Engineer: The target is a probable transcriptional regulator from Bacteroidota.

Target sequence: MDYKVVEIPGRKLIGYSIEMSLVENKTNEIWKKFMPRLKEITNAKSADLYSLQVYPNNYYLEFSPFTTFTKWAAIEIKEFENTPEGFEHMELPSGKYAVFNHKGNTEMFAKTAQYIYGEWLPNSGYELDNRPHFELLGDNYLGHENPDSEEEIWVPIK

Starting binder: MITEKELAEFLDYAYKELKRRGLKPEDIINIFAILKAVVKANKNLTPESRRKILDYIDEKLEELEKKQ

The predicted pose of the binder on its target:
Amino acid sequence: MDYKVVEIPGRKLIGYSIEMSLVENKTNEIWKKFMPRLKEITNAKSADLYSLQVYPNNYYLEFSPFTTFTKWAAIEIKEFENTPEGFEHMELPSGKYAVFNHKGNTEMFAKTAQYIYGEWLPNSGYELDNRPHFELLGDNYLGHENPDSEEEIWVPIK
Amino acid sequence: MITEKELAEFLDYAYKELKRRGLKPEDIINIFAILKAVVKANKNLTPESRRKILDYIDEKLEELEKKQ
Repeated sequence: MDYKVVEIPGRKLIGYSIEMSLVENKTNEIWKKFMPRLKEITNAKSADLYSLQVYPNNYYLEFSPFTTFTKWAAIEIKEFENTPEGFEHMELPSGKYAVFNHKGNTEMFAKTAQYIYGEWLPNSGYELDNRPHFELLGDNYLGHENPDSEEEIWVPIK
Repeated sequence: MITEKELAEFLDYAYKELKRRGLKPEDIINIFAILKAVVKANKNLTPESRRKILDYIDEKLEELEKKQ
């Protein structure tokens, strides 16, 4: 699977967050809350949408599907000034990422994730950094059930 | 440091609990794929113990994939 290593500056995101776990998944709930208000955001830096997971320390070392983490649905903005009322703000830290291109539906995503975390990461020489993990949903994202949908998987590394 | 026995007991508990809660097979598959990755990276297991745990996870993944 093709990937690249990039280093980015910090990014300013606005959106909504919710506490969830893999066994009590609220992904659909947070997107249902965020998407209707997307049109109110006039200072977006791009149209790309961010699907982020903010994990507690050592989440993958002591992994449990019952552990809660913060899920975000968000978009990058130029400035926090004059943002519409009620949005939450996140400053995404600067740092290094491994970026993987994924094409496929939810079942194919599971295979991609298994490769990244089960094969690539242990043999890469990198370690996970304690920063948000995210998927970047751009022009070729067609929904999680569409086998032709594309998205980027951003893994924070150090 | 988790032992082979403790890890096997946790995986058995997690499998049963996820099914009891009514999670869809594809969601259980995704969760066990993560568990597989974590086990593969666990340096504290002997190769024999790691193989036994991975075989258990693979058995459950195959069972879930056939029932979809």

Analyst: Nothing here is measured; all structures and effects on binding are a model's predictions.

Engineer: In the first trial, will A14→T + L35→I + A37→G let the binder engage the target more strongly?

Analyst: Yes, more strongly, by prediction. On binder helix 1, the larger T14 rests against target P65 and F66, where alanine only grazed F66. On helix 2, I35 keeps the contact with target F63, while G37 largely gives up target Y117. The fuller packing at 14 may help, but no swap is isolated. All three enter the baseline.

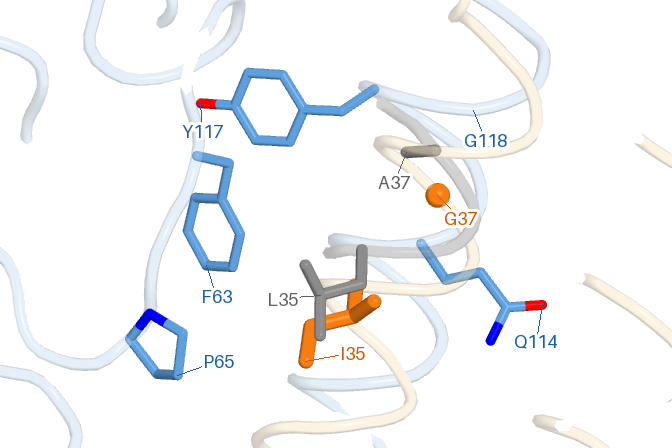
Binder A37→G and L35→I near target F63 and Y117, with old side chains gray, new ones orange and target residues blue. Dashes in these pictures mark polar contacts in a single prediction; the text goes by what most predictions agree on, which may be fewer bonds.

Engineer: Is binding diminished with Y13→M + G37→S?

Analyst: Yes, predicted binding is diminished, so the baseline stands. Methionine loses the contact that binder Y13, on helix 1, made with target F66. S37 meets target Y117, but the binder's T14, N30 and K36 lose packing. Giving up an aromatic pairing may cost more than serine adds.

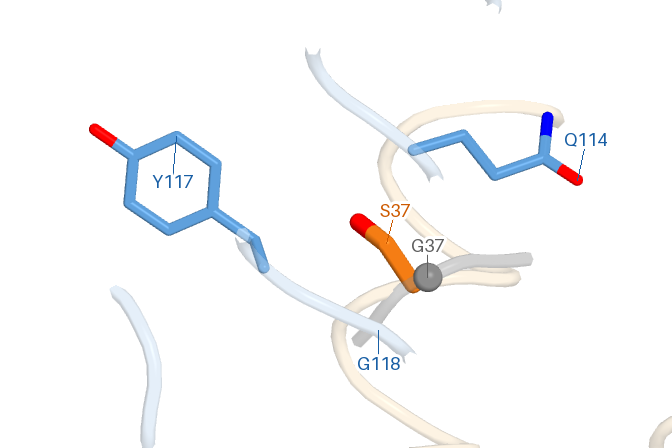
Binder G37→S beside target Q114, Y117 and G118.

Engineer: Is D27→S + N30→V + V38→A a gain, a loss or neutral?

Analyst: Neutral in the model, and these helix 2 swaps are not kept. Binder position 27 stays unengaged, V30 adds target A113 to its A110 contact, and A38 loses target F63 and only skims Y60. The binder shifts, and the packing gained and lost may cancel.

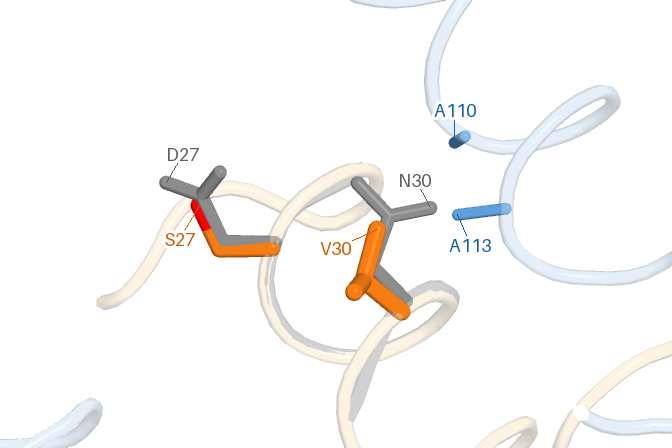
Binder N30→V and D27→S with target A110 and A113, the old binder overlaid on the new pose.

Engineer: Will F10→M + L23→P + K36→E strengthen binding?

Analyst: No, it is predicted to be far weaker, and the baseline holds. Binder F10 on helix 1 lay against target S64 and P65, loop residue L23 brushed target V23, and K36 on helix 2 met target Q114. The variant cannot be placed reliably, so there are no new contacts to explain the loss.

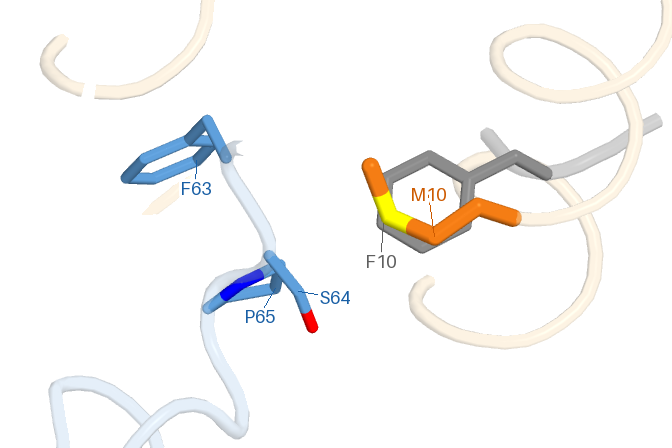
Binder F10→M with target F63, S64 and P65.

Engineer: Does F10→M + I34→D + K43→W diminish binding?

Analyst: Yes, greatly, in the prediction, so nothing is kept. M10 retains target S64 and P65, and W43 reaches from a binder loop to target Y60 and L128. But D34 on helix 2 trades packing against target F63 for a hydrogen bond to N25. The binder moves, and its L18 and R21 leave target F66. A charge in a hydrophobic site is a plausible cause.

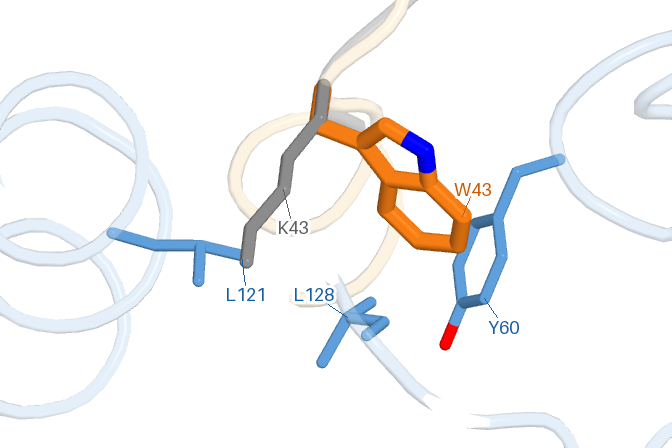
Binder K43→W near target Y60, L121 and L128, the old binder overlaid on the new pose.

Engineer: How would you label E17→Y + R21→I + G37→W: gain, loss or neutral?

Analyst: A large computed loss, leaving the baseline unchanged. On helix 1, Y17 still meets target F66, but I21 loses both that ring and arginine's salt bridge to target E24. W37 lodges among target Y60, Y117, L121, P122 and L128. Its bulk may drive the accompanying shift, in which binder T14 and L18 also leave F66.

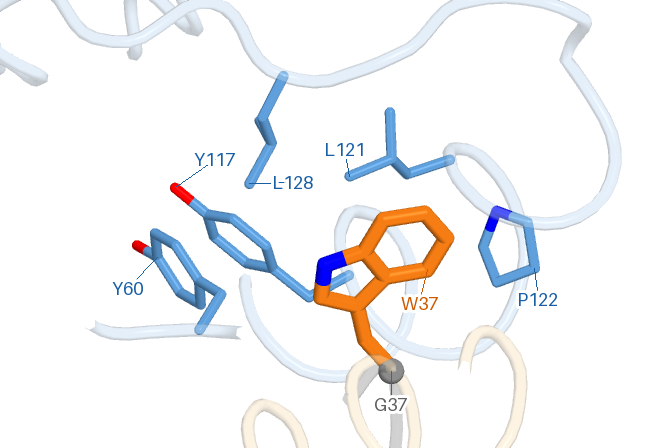
Binder G37→W among target Y60, Y117 and L121, the old binder overlaid on the new pose.

Engineer: Will A33→Y + E65→R make the binder hold more strongly?

Analyst: Yes, the model expects so, and both join the baseline. On helix 2, Y33 gives up alanine's backbone hydrogen bond to target Q114 but spreads across E107, A110 and K111. On helix 3, previously unengaged position 65 now forms a salt bridge with target E107, though close to the like-charged K111. Either swap could be responsible.

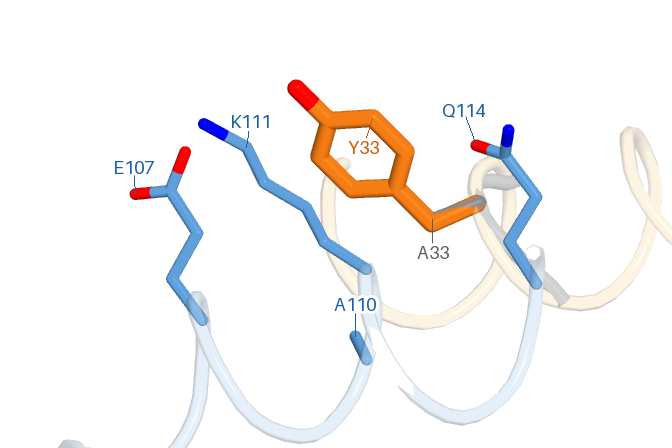
Binder A33→Y with target E107, A110, K111 and Q114.

Engineer: Is binding reduced with F10→V + L18→A + I35→V?

Analyst: Yes, predicted binding falls sharply, so these are dropped. V35 still reaches target F63, but on helix 1, V10 loses target S64, and A18 loses target V23 and F66. The shorter side chains probably cannot fill the space against these target loops.

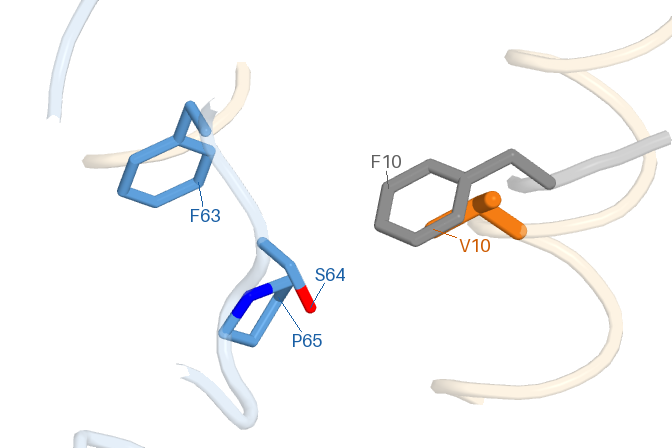
Binder F10→V with target F63, S64 and P65.

Engineer: Gain, loss or neutral for M1→S + D27→R?

Analyst: A predicted gain, and both enter the baseline. The binder's first residue has no lasting target contact either way. R27 donates a hydrogen bond to the backbone of target L22, where the short aspartate was unengaged. That makes it the likelier contributor, although the swaps are not separated.

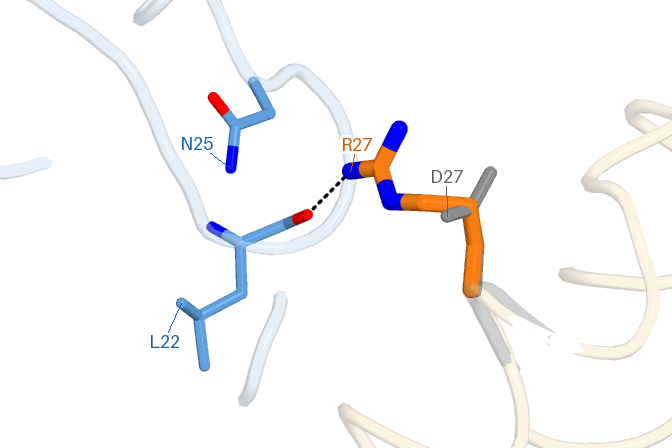
Binder D27→R near target L22 and N25.

Engineer: Will F10→L + V38→A + Q68→L engage the target more strongly?

Analyst: No, far less strongly in the model, and the baseline stays. L10 lets go of target S64 and P65, and binder Y13 and T14 lose target F66. A38 still touches target F63, while terminal L68 forfeits only a faint contact with target E107. The F10 ring may help seat helix 1.

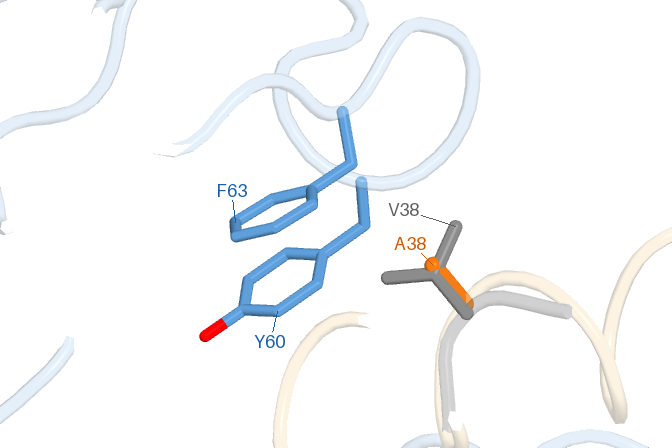
Binder V38→A with target Y60 and F63.

Engineer: Is binding diminished with F10→L + I34→Y + D55→A?

Analyst: Yes, by prediction, so none carries forward. Y34 keeps target F63 and adds L22, A110 and A113, and binder position 55 on helix 3 stays out of contact. But L10 again disengages, and Y13 and T14 lose target F66. Tyrosine's wider reach apparently does not compensate.

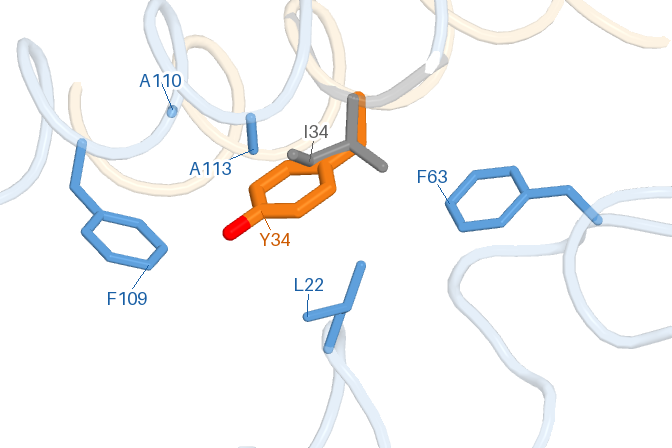
Binder I34→Y among target L22, F63, A110 and A113.

Engineer: Which label fits L18→S + I29→V + I35→K?

Analyst: Loss, predicted to be large, so the baseline remains. S18 loses leucine's grip on target V23 and F66, and V29 on helix 2 falls short of target E107. K35 keeps target F63 and hydrogen-bonds to the E62 backbone as the binder shifts. Polar side chains probably suit the hydrophobic sites at 18 and 35 poorly.

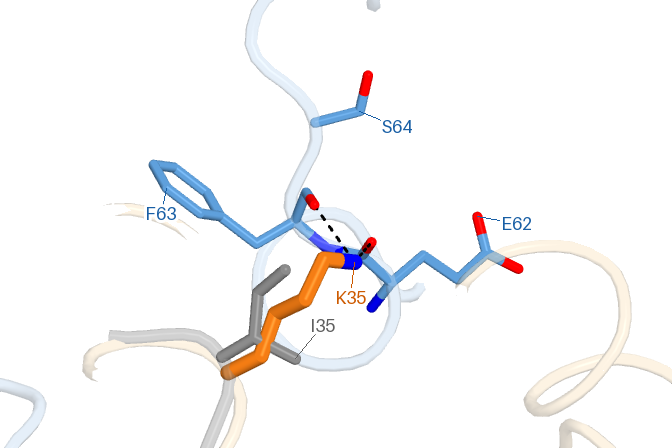
Binder I35→K near target E62, F63 and S64, the old binder overlaid on the new pose.

Engineer: Will F10→L + I31→L tighten binding?

Analyst: No, modelled binding is much weaker, and neither is kept. L10 loses target S64 and P65. On helix 2, L31 holds target L22 and P65 but drops V23, while binder I29 and Y33 leave target E107. Isoleucine's branching may matter here, though its effect is mixed with that of losing F10.

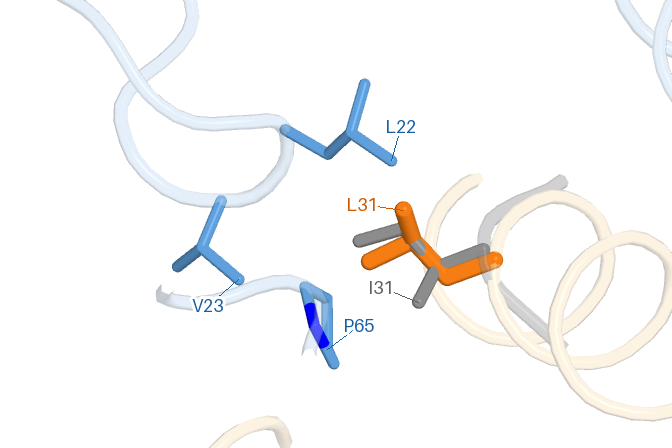
Binder I31→L beside target L22, V23 and P65.

Engineer: Does I34→Y + K40→G + N44→G weaken binding?

Analyst: Yes, severely, the model says, so the baseline is unchanged. Y34 meets target L22, A110 and A113 but leaves F63. G40 loses lysine's salt bridge to target E119 and most of its contact with G118, and glycine could also loosen helix 2. Binder loop position 44 stays unengaged. The lost contacts at 34 and 40 may both contribute.

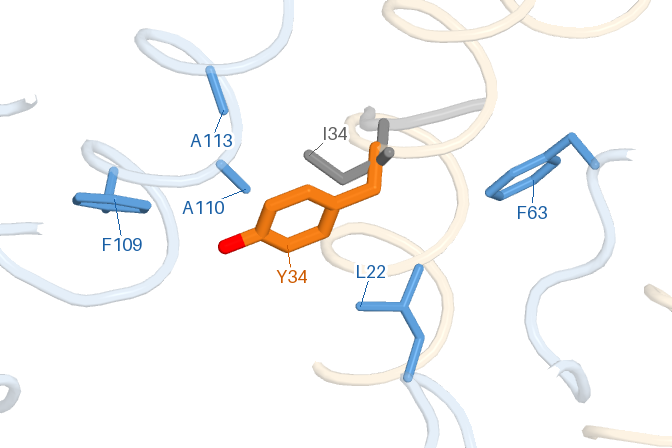
Binder I34→Y with target L22, F63, A110 and A113.

Engineer: Is R27→M + V38→L + A41→E a gain, a loss or neutral?

Analyst: A heavy predicted loss, and all are discarded. M27 cannot make arginine's hydrogen bond to target L22. L38 still meets target F63, and E41 on helix 2 leans on target P122, which alanine only brushed. Binder F10, R21 and I29 each lose packing, perhaps through crowding by the larger residues.

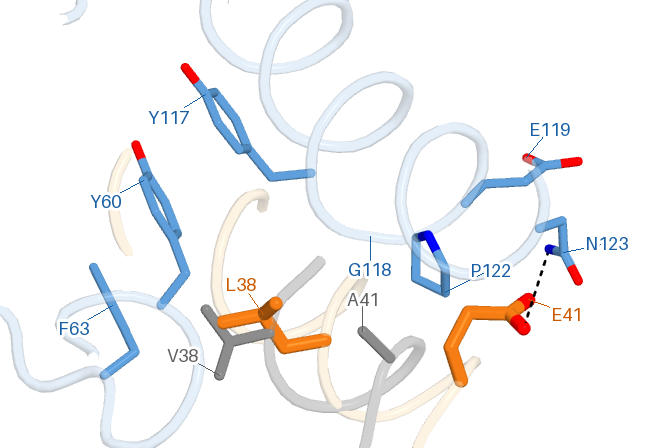
Binder V38→L and A41→E near target Y60, F63, Y117 and P122.

Engineer: Will F10→L + I34→Y alone give stronger engagement?

Analyst: No, weaker by prediction, just as with D55→A included, so the baseline stands. Y34 spreads from target F63 to L22, A110 and A113, yet L10 loses target S64 and P65, and binder Y13 loses target F66. This again suggests that the added contacts cannot replace those of helix 1.

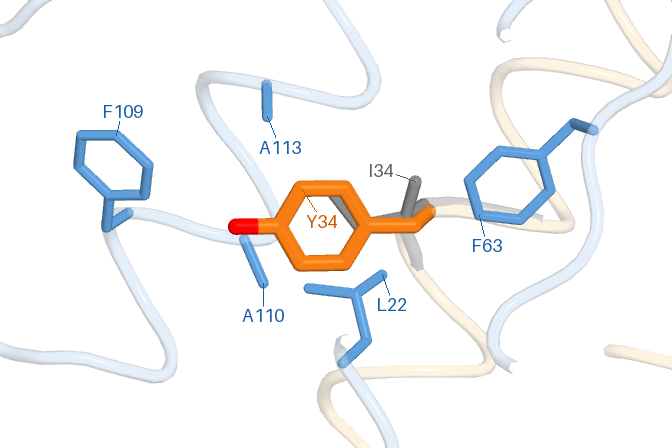
Binder I34→Y near target L22, F63, F109, A110 and A113.

Engineer: Which design is best overall?

Analyst: The one carrying M1→S + A14→T + D27→R + A33→Y + L35→I + A37→G + E65→R. It is predicted to bind far better than the start, with a confidently modelled interface.

Final binder: SITEKELAEFLDYTYKELKRRGLKPERIINIFYIIKGVVKANKNLTPESRRKILDYIDEKLEELRKKQ

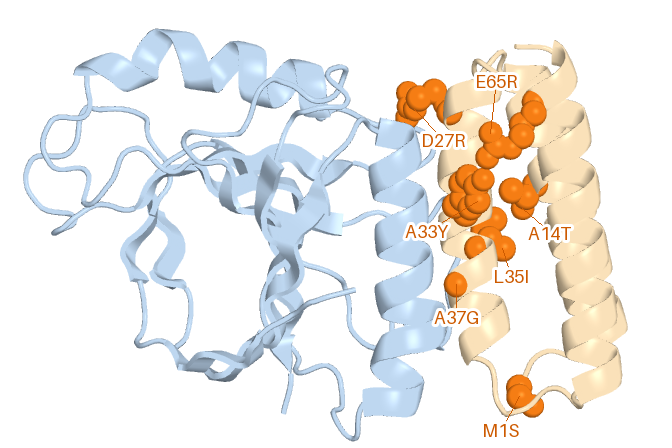
The final complex, with the target pale blue, the binder pale orange and side chains that differ from the start as orange spheres.

Engineer: What does this target want from a binder?

Analyst: The predictions favor hydrophobic cover for the target loops at L22 to V23 and F63 to F66. The binder supplies it with aromatic F10 and Y13, compact T14, and aliphatic L18, I31, I34, I35 and V38. Against the target's helical surface, they favor binder Y33 and a tiny residue at 37. Long, positive side chains complete the interface: binder R21, K40 and R65 pair with target E24, E119 and E107, respectively, and R27 bonds to the target's L22 backbone.

They disfavor replacing binder F10, shrinking L18, putting charge at 34 or 35, adding bulk at 37, or removing the salt bridges at 21 and 40. Because the swaps come in groups, each of these preferences is an inference. Across the trials, the predictions favor adding contacts while keeping helix 1 seated on the target loops.